# Minibinder design against a DUF6795 protein from Hahella

The binder covers a stretch of β-strands and the loops around them on a DUF6795 domain-containing protein from Hahella. This surface mixes small hydrophobic side chains with polar and charged ones, and the 70-residue minibinder meets it with helices 1 and 3. Nothing here is measured experimentally: all structures and binding effects are computational predictions.

Target sequence, possibly a single domain of the protein: MSIFDIGKVCLASEMSAVVTLNGEPVADAQVQRTLTWGSDETAVEETATDAQGRFQFPAYYSRTVSKYLPGQPVIHQRMIIRHDGQEYLAWTTSKLSFDEDSELGKGVKIRLKCDLADEESVKEGRSYVVKGICQLE

Starting binder: DEEEEEEARRAFKKLVRSILRKLEKLKKQGKLEKYEEKFRKAKAKYKGGSRRALIEFYFKLDDIYYEIKQ

The predicted pose of the binder on its target:
């Protein structure tokens, strides 16, 4: 266990998804996850879907955010899928805790199905709200 | 139940405050430009702290913020 794990916070949890178009897997779609926190801190990660339309992002950690500062964190998370010259809002939500797997409630894994033919929807839970074309599996 | 509803409202107030602060910063920097009227209308339409009102307000602000950052 590394001493550098002290003070590390999770700004976005690990997640995975399957991208389809009318139920058929979409390969080589580009996916961008943008995290915004603090006054203007931003991180951008990119990946692409595989032959089965699958993609994933690992948990994103930061050591430059002090978990000891007053106030509850708000990490804005936005995920965009780009395919065939079109852009789709996959998922947007906010993380109110530095704990892993906390966006949708404690311990809830983010596993999504994203059909590019679907319309954006808003879903809400006890203390979270999400918008986009992706649905929880 | 009333405790669960109050917890949700507190959480969504934090979401609104966070995105609102970012937009107010952009406004002070003169960076809202063509979105200034949309921002003003969103603020004027917001009618208080119910859960539904907070969620609607949050996503209106989120749309503005994302459009500016593109």
């Amino acid at each position: 266990m590394s001493i550098f794990d002290i003070g590390k916070v999770c700004l976005a949890s690990e997640m995975s998804a399957v991208v389809t178009l009318n139920g058929e897997p979409v390969a080589d779609a580009q996916v961008q996850r943008t995290l915004t926190w603090g006054s203007d801190e931003t991180a951008v990660e990119e990946t692409a879907t595989d032959a089965q339309g699958r993609f994933q992002f690992p948990a994103y950690y930061s050591r430059t955010v002090s978990k000891y500062l007053p106030g509850q964190p708000v990490i804005h998370q936005r995920m965009i899928i780009r395919h065939d010259g079109q852009e789709y809002l996959a998922w947007t939500t906010s993380k109110l805790s530095f704990d892993e797997d906390s966006e949708l409630g404690k311990g809830v894994k983010i596993r999504l199905k994203c059909d590019l033919a679907d319309e954006e929807s808003v879903k809400e839970g006890r203390s979270y709200v999400v918008k986009g074309i992706c649905q929880l599996e | 139940d009333e405790e669960e509803e109050e917890e949700a409202r507190r959480a969504f107030k934090k979401l609104v405050r966070s995105i609102l602060r970012k937009l107010e910063k952009l406004k002070k920097q003169g960076k809202l430009e063509k979105y200034e009227e949309k921002f003003r209308k969103a603020k004027a339409k917001y009618k208080g702290g119910s859960r539904r009102a907070l969620i609607e307000f949050y996503f209106k602000l989120d749309d503005i913020y994302y459009e500016i950052k593109q």

All mutations are in the binder, and each round starts from the best design so far.

## 1. p.Glu4Ala and p.Lys14Arg

In helix 1, Glu4 rests against target Arg126, while Lys14 lies along target Gln72 and hydrogen-bonds to it. One would expect the double mutant to bind more tightly than the starting design, and both mutations are kept.

Ala4 only grazes Arg126. Arg14 retains the Gln72 contacts, lies against target Leu96 and bonds to the backbone of Pro73 and Leu96. Its longer reach may help, but neither mutation can be credited separately.

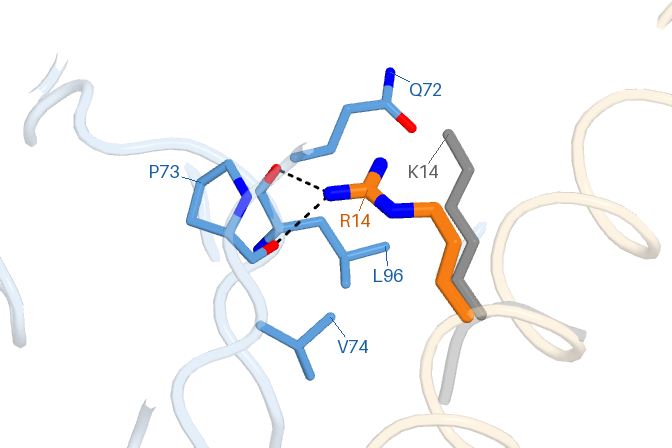
Close-up of p.Lys14Arg with target Gln72, Pro73, Val74 and Leu96, showing the old side chain in gray, the new one in orange and target residues in blue. The close-ups each come from a single predicted structure, whose polar contacts are dashed; the description keeps to bonds found in a majority of the models.

## 2. p.Leu15Met

Leu15, in helix 1, sits against target Ser94 and Leu96. Predicted affinity for the p.Leu15Met variant goes up, and the mutation is carried forward.

Met15 keeps both partners and reaches target Val129, while binder Tyr58 gains hydrogen bonds to the backbone of target Thr93 and Ser94. The flexible, unbranched methionine may let both helices settle better against the strands.

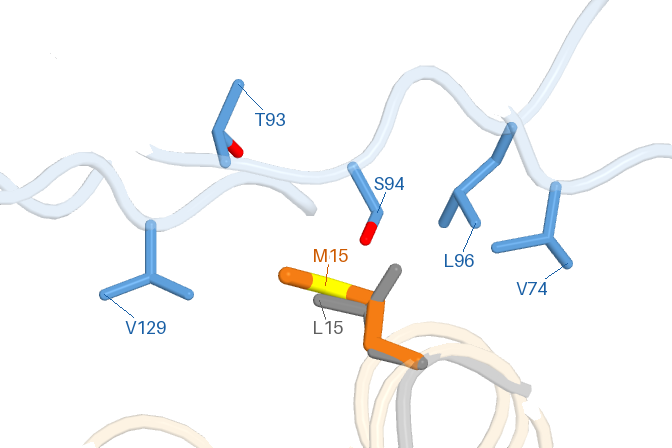
p.Leu15Met with target Val74, Thr93, Ser94, Leu96 and Val129.

## 3. p.Asp62Ser

Asp62, in helix 3, contacts and hydrogen-bonds to target His76 and Thr92, and forms a salt bridge with Arg78. Per the model, p.Asp62Ser probably boosts affinity, so it joins the best design so far.

Ser62 keeps only the Thr92 bond. Binder Ser18 and Lys22 now engage His76, and Met15 slips off Val129. In these surroundings, stripping water from a carboxylate may cost more than its salt bridge repays.

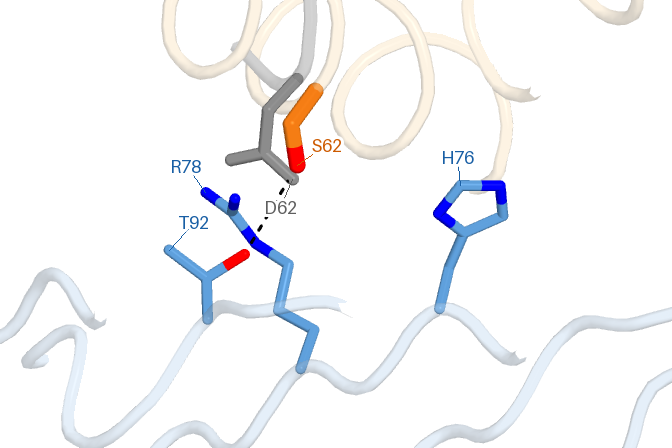
p.Asp62Ser with target His76, Arg78 and Thr92.

## 4. p.Lys22Arg and p.Lys25Arg

In helix 1, Lys22 touches target Thr36 and His76 and bonds to the backbone of Gly38 and Ser39. Lys25 bonds to Ser39 and pairs with Asp40. One would expect this variant to bind about as tightly as the best design so far, which stays unchanged.

Both arginines form salt bridges with Asp40, and Arg22 also bonds to Gly38 and His76, but the Ser39 bonds disappear. The pair seems to trade one set of polar contacts for another of similar value.

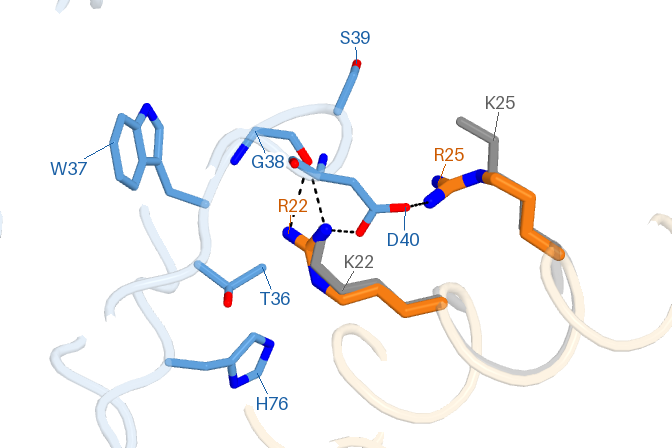
p.Lys22Arg and p.Lys25Arg with target Thr36, Trp37, Gly38, Ser39, Asp40 and His76.

## 5. p.Arg14Phe and p.Tyr58Glu

Arg14 bonds to target Gln72, Pro73 and Leu96. Tyr58, in helix 3, lies on target Thr93 and Val129 and hydrogen-bonds to Thr93 and Ser94. Predicted affinity for the double mutant falls sharply, and it is discarded.

Phe14 merely rests on Gln72, Glu58 hardly reaches His76 and Ser94, and binder Ser62 loses its bond to Thr92. Replacing a central aromatic ring with a charge is plausibly costly, though this round cannot separate the mutations.

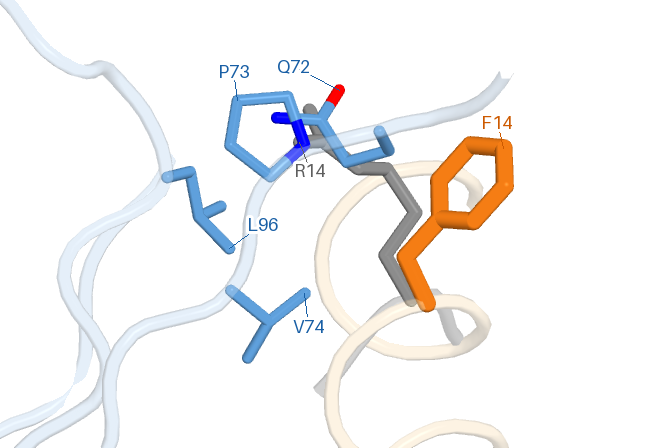
p.Arg14Phe with target Gln72, Pro73, Val74 and Leu96.

## 6. p.Ala8Ser

Ala8, early in helix 1, brushes target Arg126 and Ser127. Per the model, p.Ala8Ser probably leaves affinity about the same, and it is not kept.

Ser8 bonds to the backbone of Arg126, while binder Glu7 loses its salt bridge to that residue. These changes may cancel, or both may be worth little where water competes for polar groups.

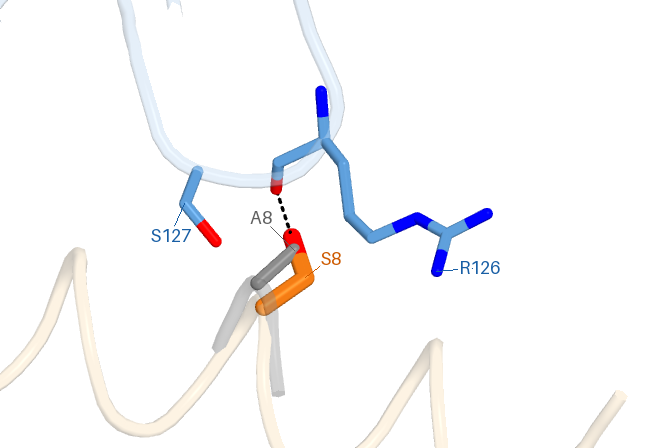
p.Ala8Ser with target Arg126 and Ser127.

## 7. p.Ala4Leu

Ala4 makes only glancing contact with target Arg126. One would expect the p.Ala4Leu variant to bind about as tightly as the best design so far, so alanine stays.

Leu4 lies against Arg126, and the salt bridge from binder Glu7 again disappears. Covering a flexible, charged loop residue probably offers little hydrophobic reward.

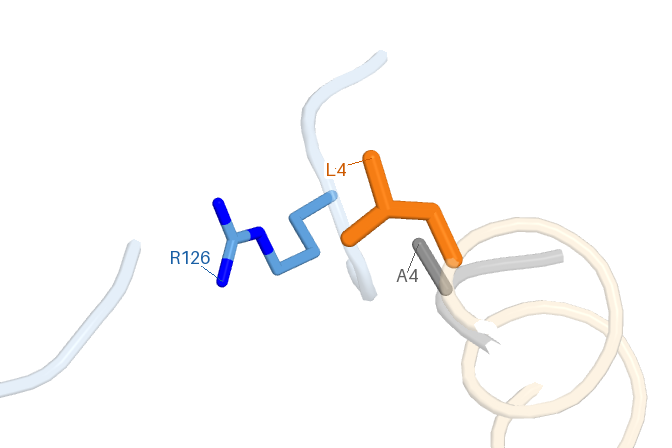
p.Ala4Leu with target Arg126.

## 8. p.Ile19Phe and p.Leu61Ala

Ile19, in helix 1, touches target His76, whereas Leu61, in helix 3, has no lasting target contact. Predicted affinity stays roughly the same, and neither mutation is retained.

Phe19 still meets His76, and Ala61 remains out of contact. Binder Ser62 switches its hydrogen bond from target Thr92 to Arg78. The larger ring finds no new partner, which may explain the flat result.

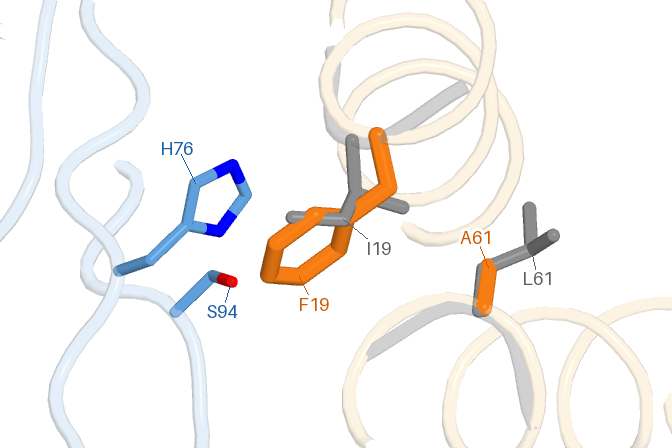
p.Ile19Phe and p.Leu61Ala with target His76 and Ser94.

## 9. p.Ala11Ser and p.Lys25Asn

Ala11, in helix 1, skims target Leu96 and Ser127, and Lys25 engages Ser39 and Asp40. Per the model, the pair probably has little effect on affinity, and it is set aside.

Ser11 is as loosely engaged as alanine, and Asn25 loses contact with the target. The salt bridge to Asp40 appears dispensable, perhaps because it sits at the edge of the interface.

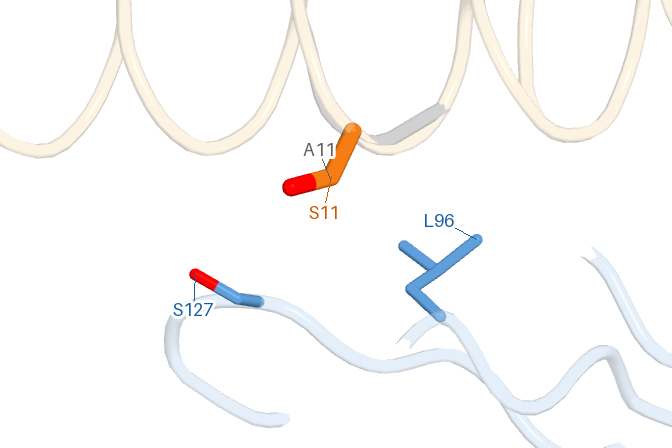
p.Ala11Ser with target Leu96 and Ser127.

## 10. p.Ile19Leu

Ile19 leans on target His76. One would expect the p.Ile19Leu variant to bind about as well as the best design so far, which keeps its isoleucine.

Leu19 makes the same contact. Together with round 8, this suggests that His76 accepts hydrophobic neighbours of various shapes.

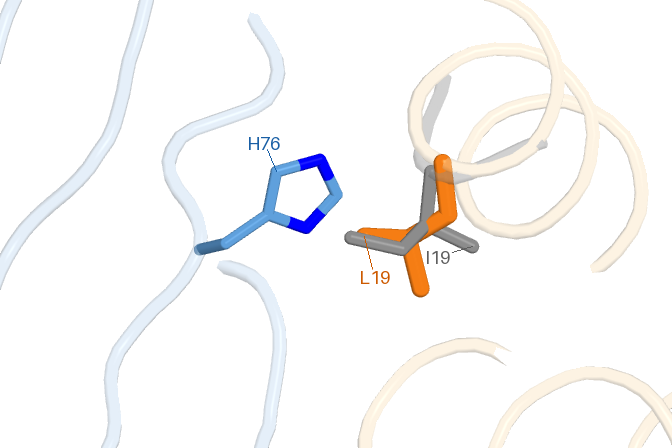
p.Ile19Leu with target His76.

## 11. p.Phe59Gln

Phe59, in helix 3, nestles among target Thr92, Val122, Val129, Val130 and Lys131. Predicted affinity for the p.Phe59Gln variant goes down, so phenylalanine stays.

Gln59 only skirts this patch. Binder Tyr58 also loses hold of Thr93, and Ser62 of Thr92. A polar amide is probably a poor replacement for a ring that covers valines and the aliphatic stem of a lysine.

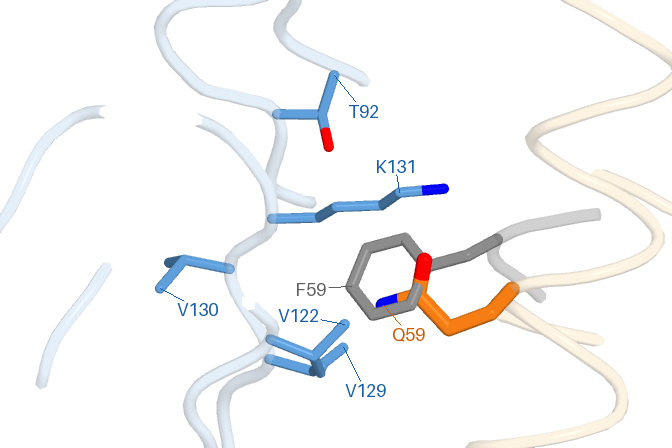
p.Phe59Gln with target Thr92, Val122, Val129, Val130 and Lys131.

## 12. p.Met15Leu

Met15 sits against target Ser94 and Leu96, and this mutation restores the starting residue. Per the model, p.Met15Leu probably lowers affinity, and it is dropped.

Leu15 touches the same residues, but binder Tyr58 leaves target Thr93 for His76. This mirrors round 2 and suggests that methionine helps through the fit of its neighbours.

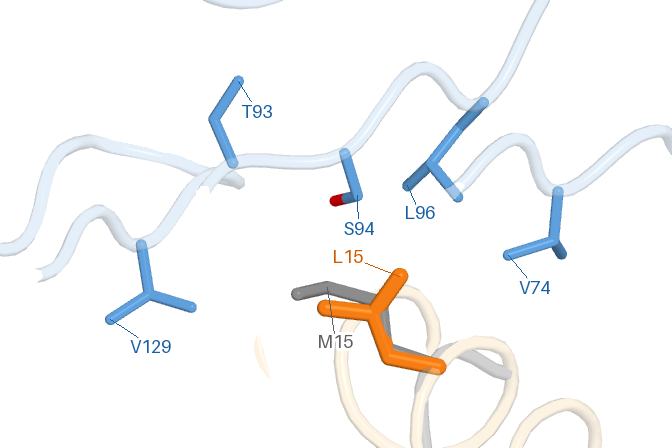
p.Met15Leu with target Val74, Thr93, Ser94, Leu96 and Val129.

## 13. p.Arg51Lys

Arg51, in helix 3, forms a salt bridge with target Glu124 and bonds to the backbone of Gly125. One would expect the p.Arg51Lys variant to bind about as tightly as the best design so far, and it is not adopted.

Lys51 keeps the salt bridge but loses the backbone bond, which therefore seems to add little.

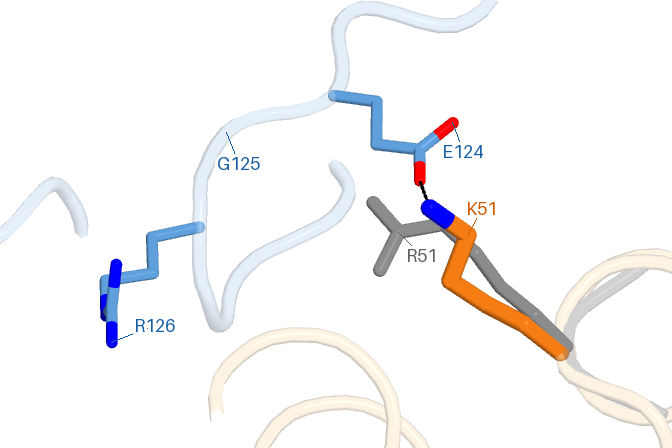
p.Arg51Lys with target Glu124, Gly125 and Arg126.

## 14. p.Phe12Thr and p.Arg51Gln

Phe12, in helix 1, lies across target Ser127, Tyr128 and Val129, while Arg51 holds Glu124 and Gly125. Predicted affinity is essentially unchanged, and the pair is not carried forward.

Thr12 scarcely reaches Val129, and Gln51 has no stable partner. Binder Glu7, Ala8 and Ala11 gain contacts with target Arg126 and Ser127, which may compensate. The contacts do not fully explain why such losses are tolerated.

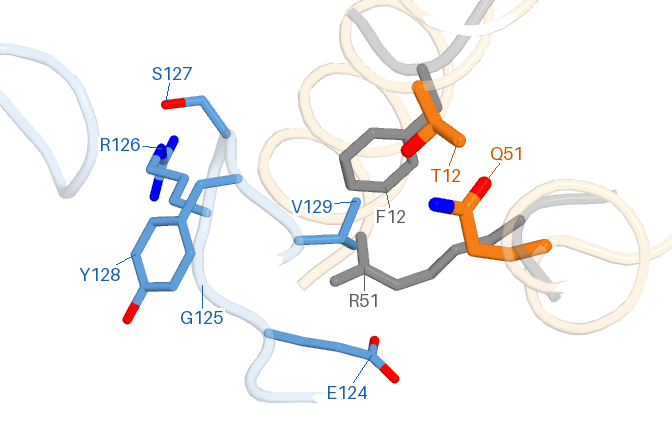
p.Phe12Thr and p.Arg51Gln with target Glu124, Gly125, Arg126, Ser127, Tyr128 and Val129.

## 15. p.Ser62Ala and p.Tyr65Leu

In helix 3, Ser62 bonds to target Thr92, and Tyr65 rests on Thr36. Per the model, these mutations probably do not alter affinity much, and neither is kept.

Ala62 lightly touches Arg78 and Thr92, and Leu65 does the same with Thr36 and His76. The serine hydroxyl looks optional, suggesting that the gain in round 3 comes from removing aspartate.

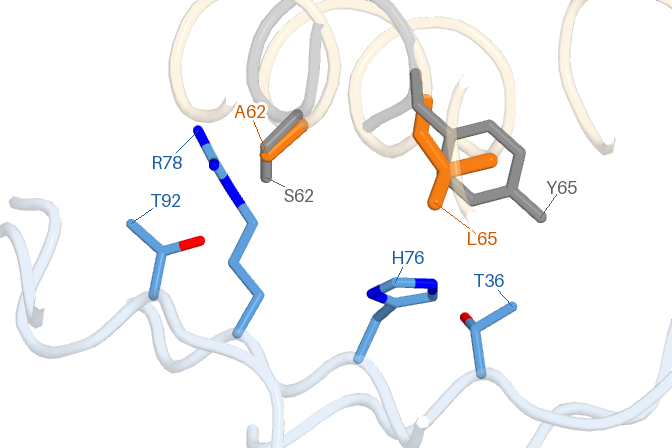
p.Ser62Ala and p.Tyr65Leu with target Thr36, His76, Arg78 and Thr92.

## 16. p.Arg14Leu

Arg14 lies against target Gln72 and Leu96, bonding to Gln72 and the backbone of Pro73 and Leu96. One would expect the p.Arg14Leu variant to bind about as tightly as the best design so far, so arginine remains.

Leu14 only rests on Gln72, so the hydrogen bonds appear inessential. This points toward p.Tyr58Glu as the main cause of the drop in round 5, although phenylalanine at 14 may behave differently from leucine.

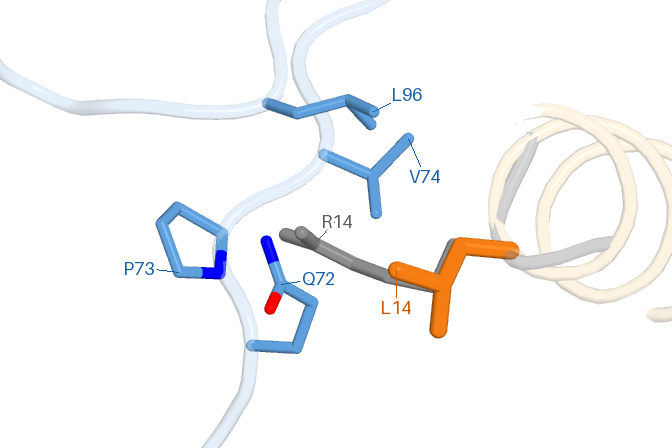
p.Arg14Leu with target Gln72, Pro73, Val74 and Leu96.

## 17. p.Glu7Ser

Glu7, in helix 1, forms a salt bridge with target Arg126. Predicted affinity for the p.Glu7Ser variant holds roughly steady, and the mutation is left out.

Ser7 makes no persistent contact. The salt bridge, also lost in rounds 6 to 9, probably contributes little.

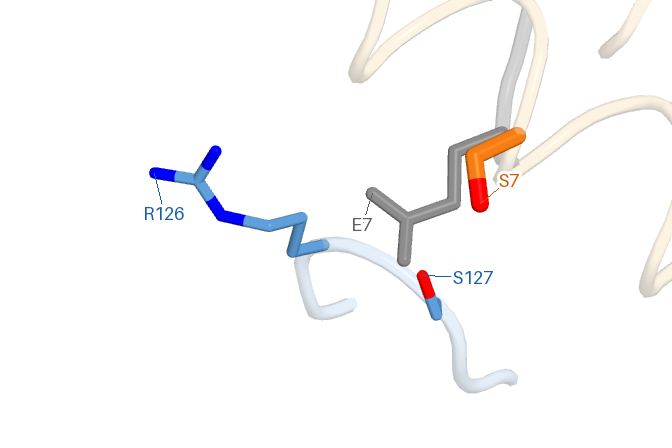
p.Glu7Ser with target Arg126 and Ser127.

## 18. p.Ala4Ser

Ala4 just reaches target Arg126. Per the model, p.Ala4Ser probably makes little difference to affinity, and it is not retained.

Ser4 hydrogen-bonds to Arg126. Alanine, leucine and serine all fare alike here, as might be expected near the exposed start of a helix.

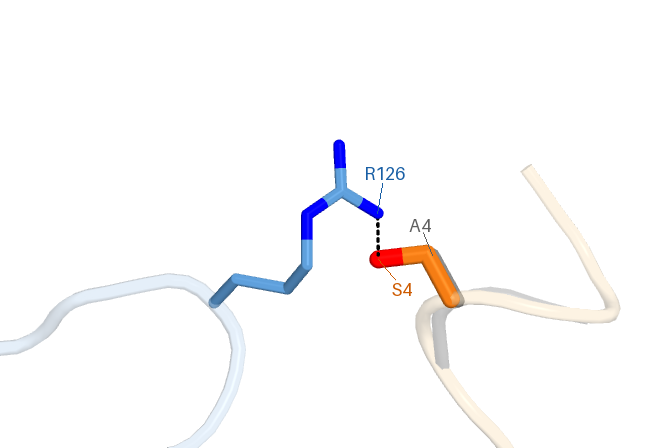
p.Ala4Ser with target Arg126.

## 19. p.Ser62Asp and p.Tyr66Trp

In helix 3, Ser62 bonds to target Thr92, while Tyr66 lies on Thr34 and Arg78 and bonds to Thr36. One would expect the double mutant to bind about as tightly as the best design so far, which stands.

Asp62 bonds to Thr92 without regaining its salt bridge to Arg78. Trp66 spreads over Thr34, Thr36, His76, Gln77 and Arg78, while binder Tyr58 loses Thr93. The broader ring may offset the cost of aspartate, but tryptophan is not tested alone.

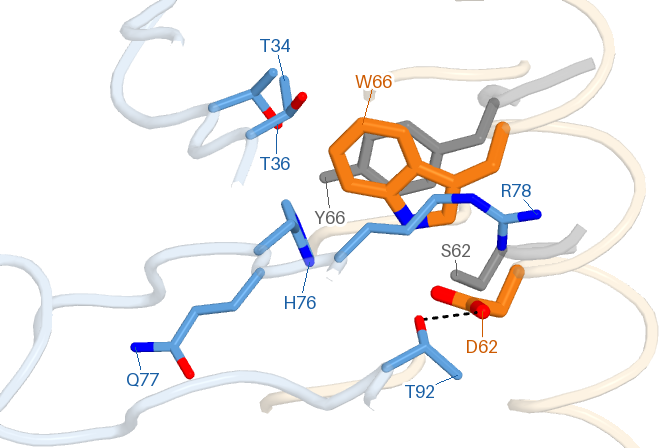
p.Tyr66Trp and p.Ser62Asp with target Thr34, Thr36, His76, Gln77, Arg78 and Thr92.

## The final design

The best design overall comes from round 3 and carries p.Glu4Ala, p.Lys14Arg, p.Leu15Met and p.Asp62Ser. It is predicted to bind far more tightly than the starting design, and its interface is modelled with confidence.

Final binder: DEEAEEEARRAFKRMVRSILRKLEKLKKQGKLEKYEEKFRKAKAKYKGGSRRALIEFYFKLSDIYYEIKQ

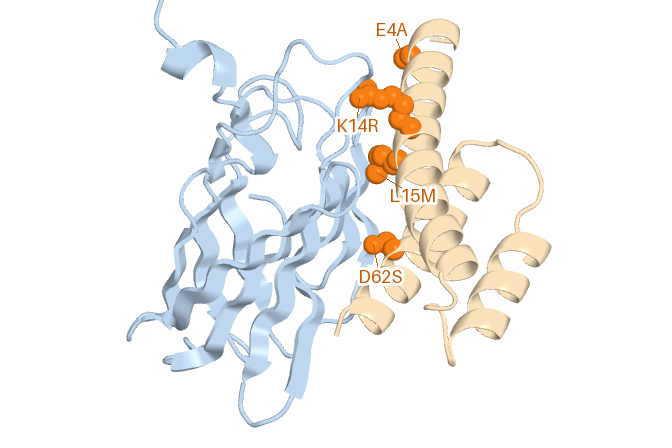
The whole final complex, with the target in pale blue, the binder in pale orange and side chains that differ from the start as orange spheres.

## What this target wants

The predictions favor an aromatic centre on binder helix 3. Phe59 covers the target patch around Val122, Val129 and Val130, and Tyr58 combines packing with hydrogen bonds to target Thr93 and Ser94. The evidence is direct for Phe59, whereas Tyr58 is changed only alongside another residue.

Nearby, they favor methionine over leucine at binder position 15, against target Ser94 and Leu96, and a small neutral residue at 62, facing Thr92. Position 19 accepts several hydrophobic side chains against target His76.

At the rim, binder positions 4, 7, 8, 14, 25 and 51 tolerate substitution, and extra polar contacts there bring no clear predicted gain. The changes the predictions argue against are a polar replacement for Phe59, leucine at 15, aspartate at 62 while Tyr66 is present and, probably, an acidic replacement for Tyr58.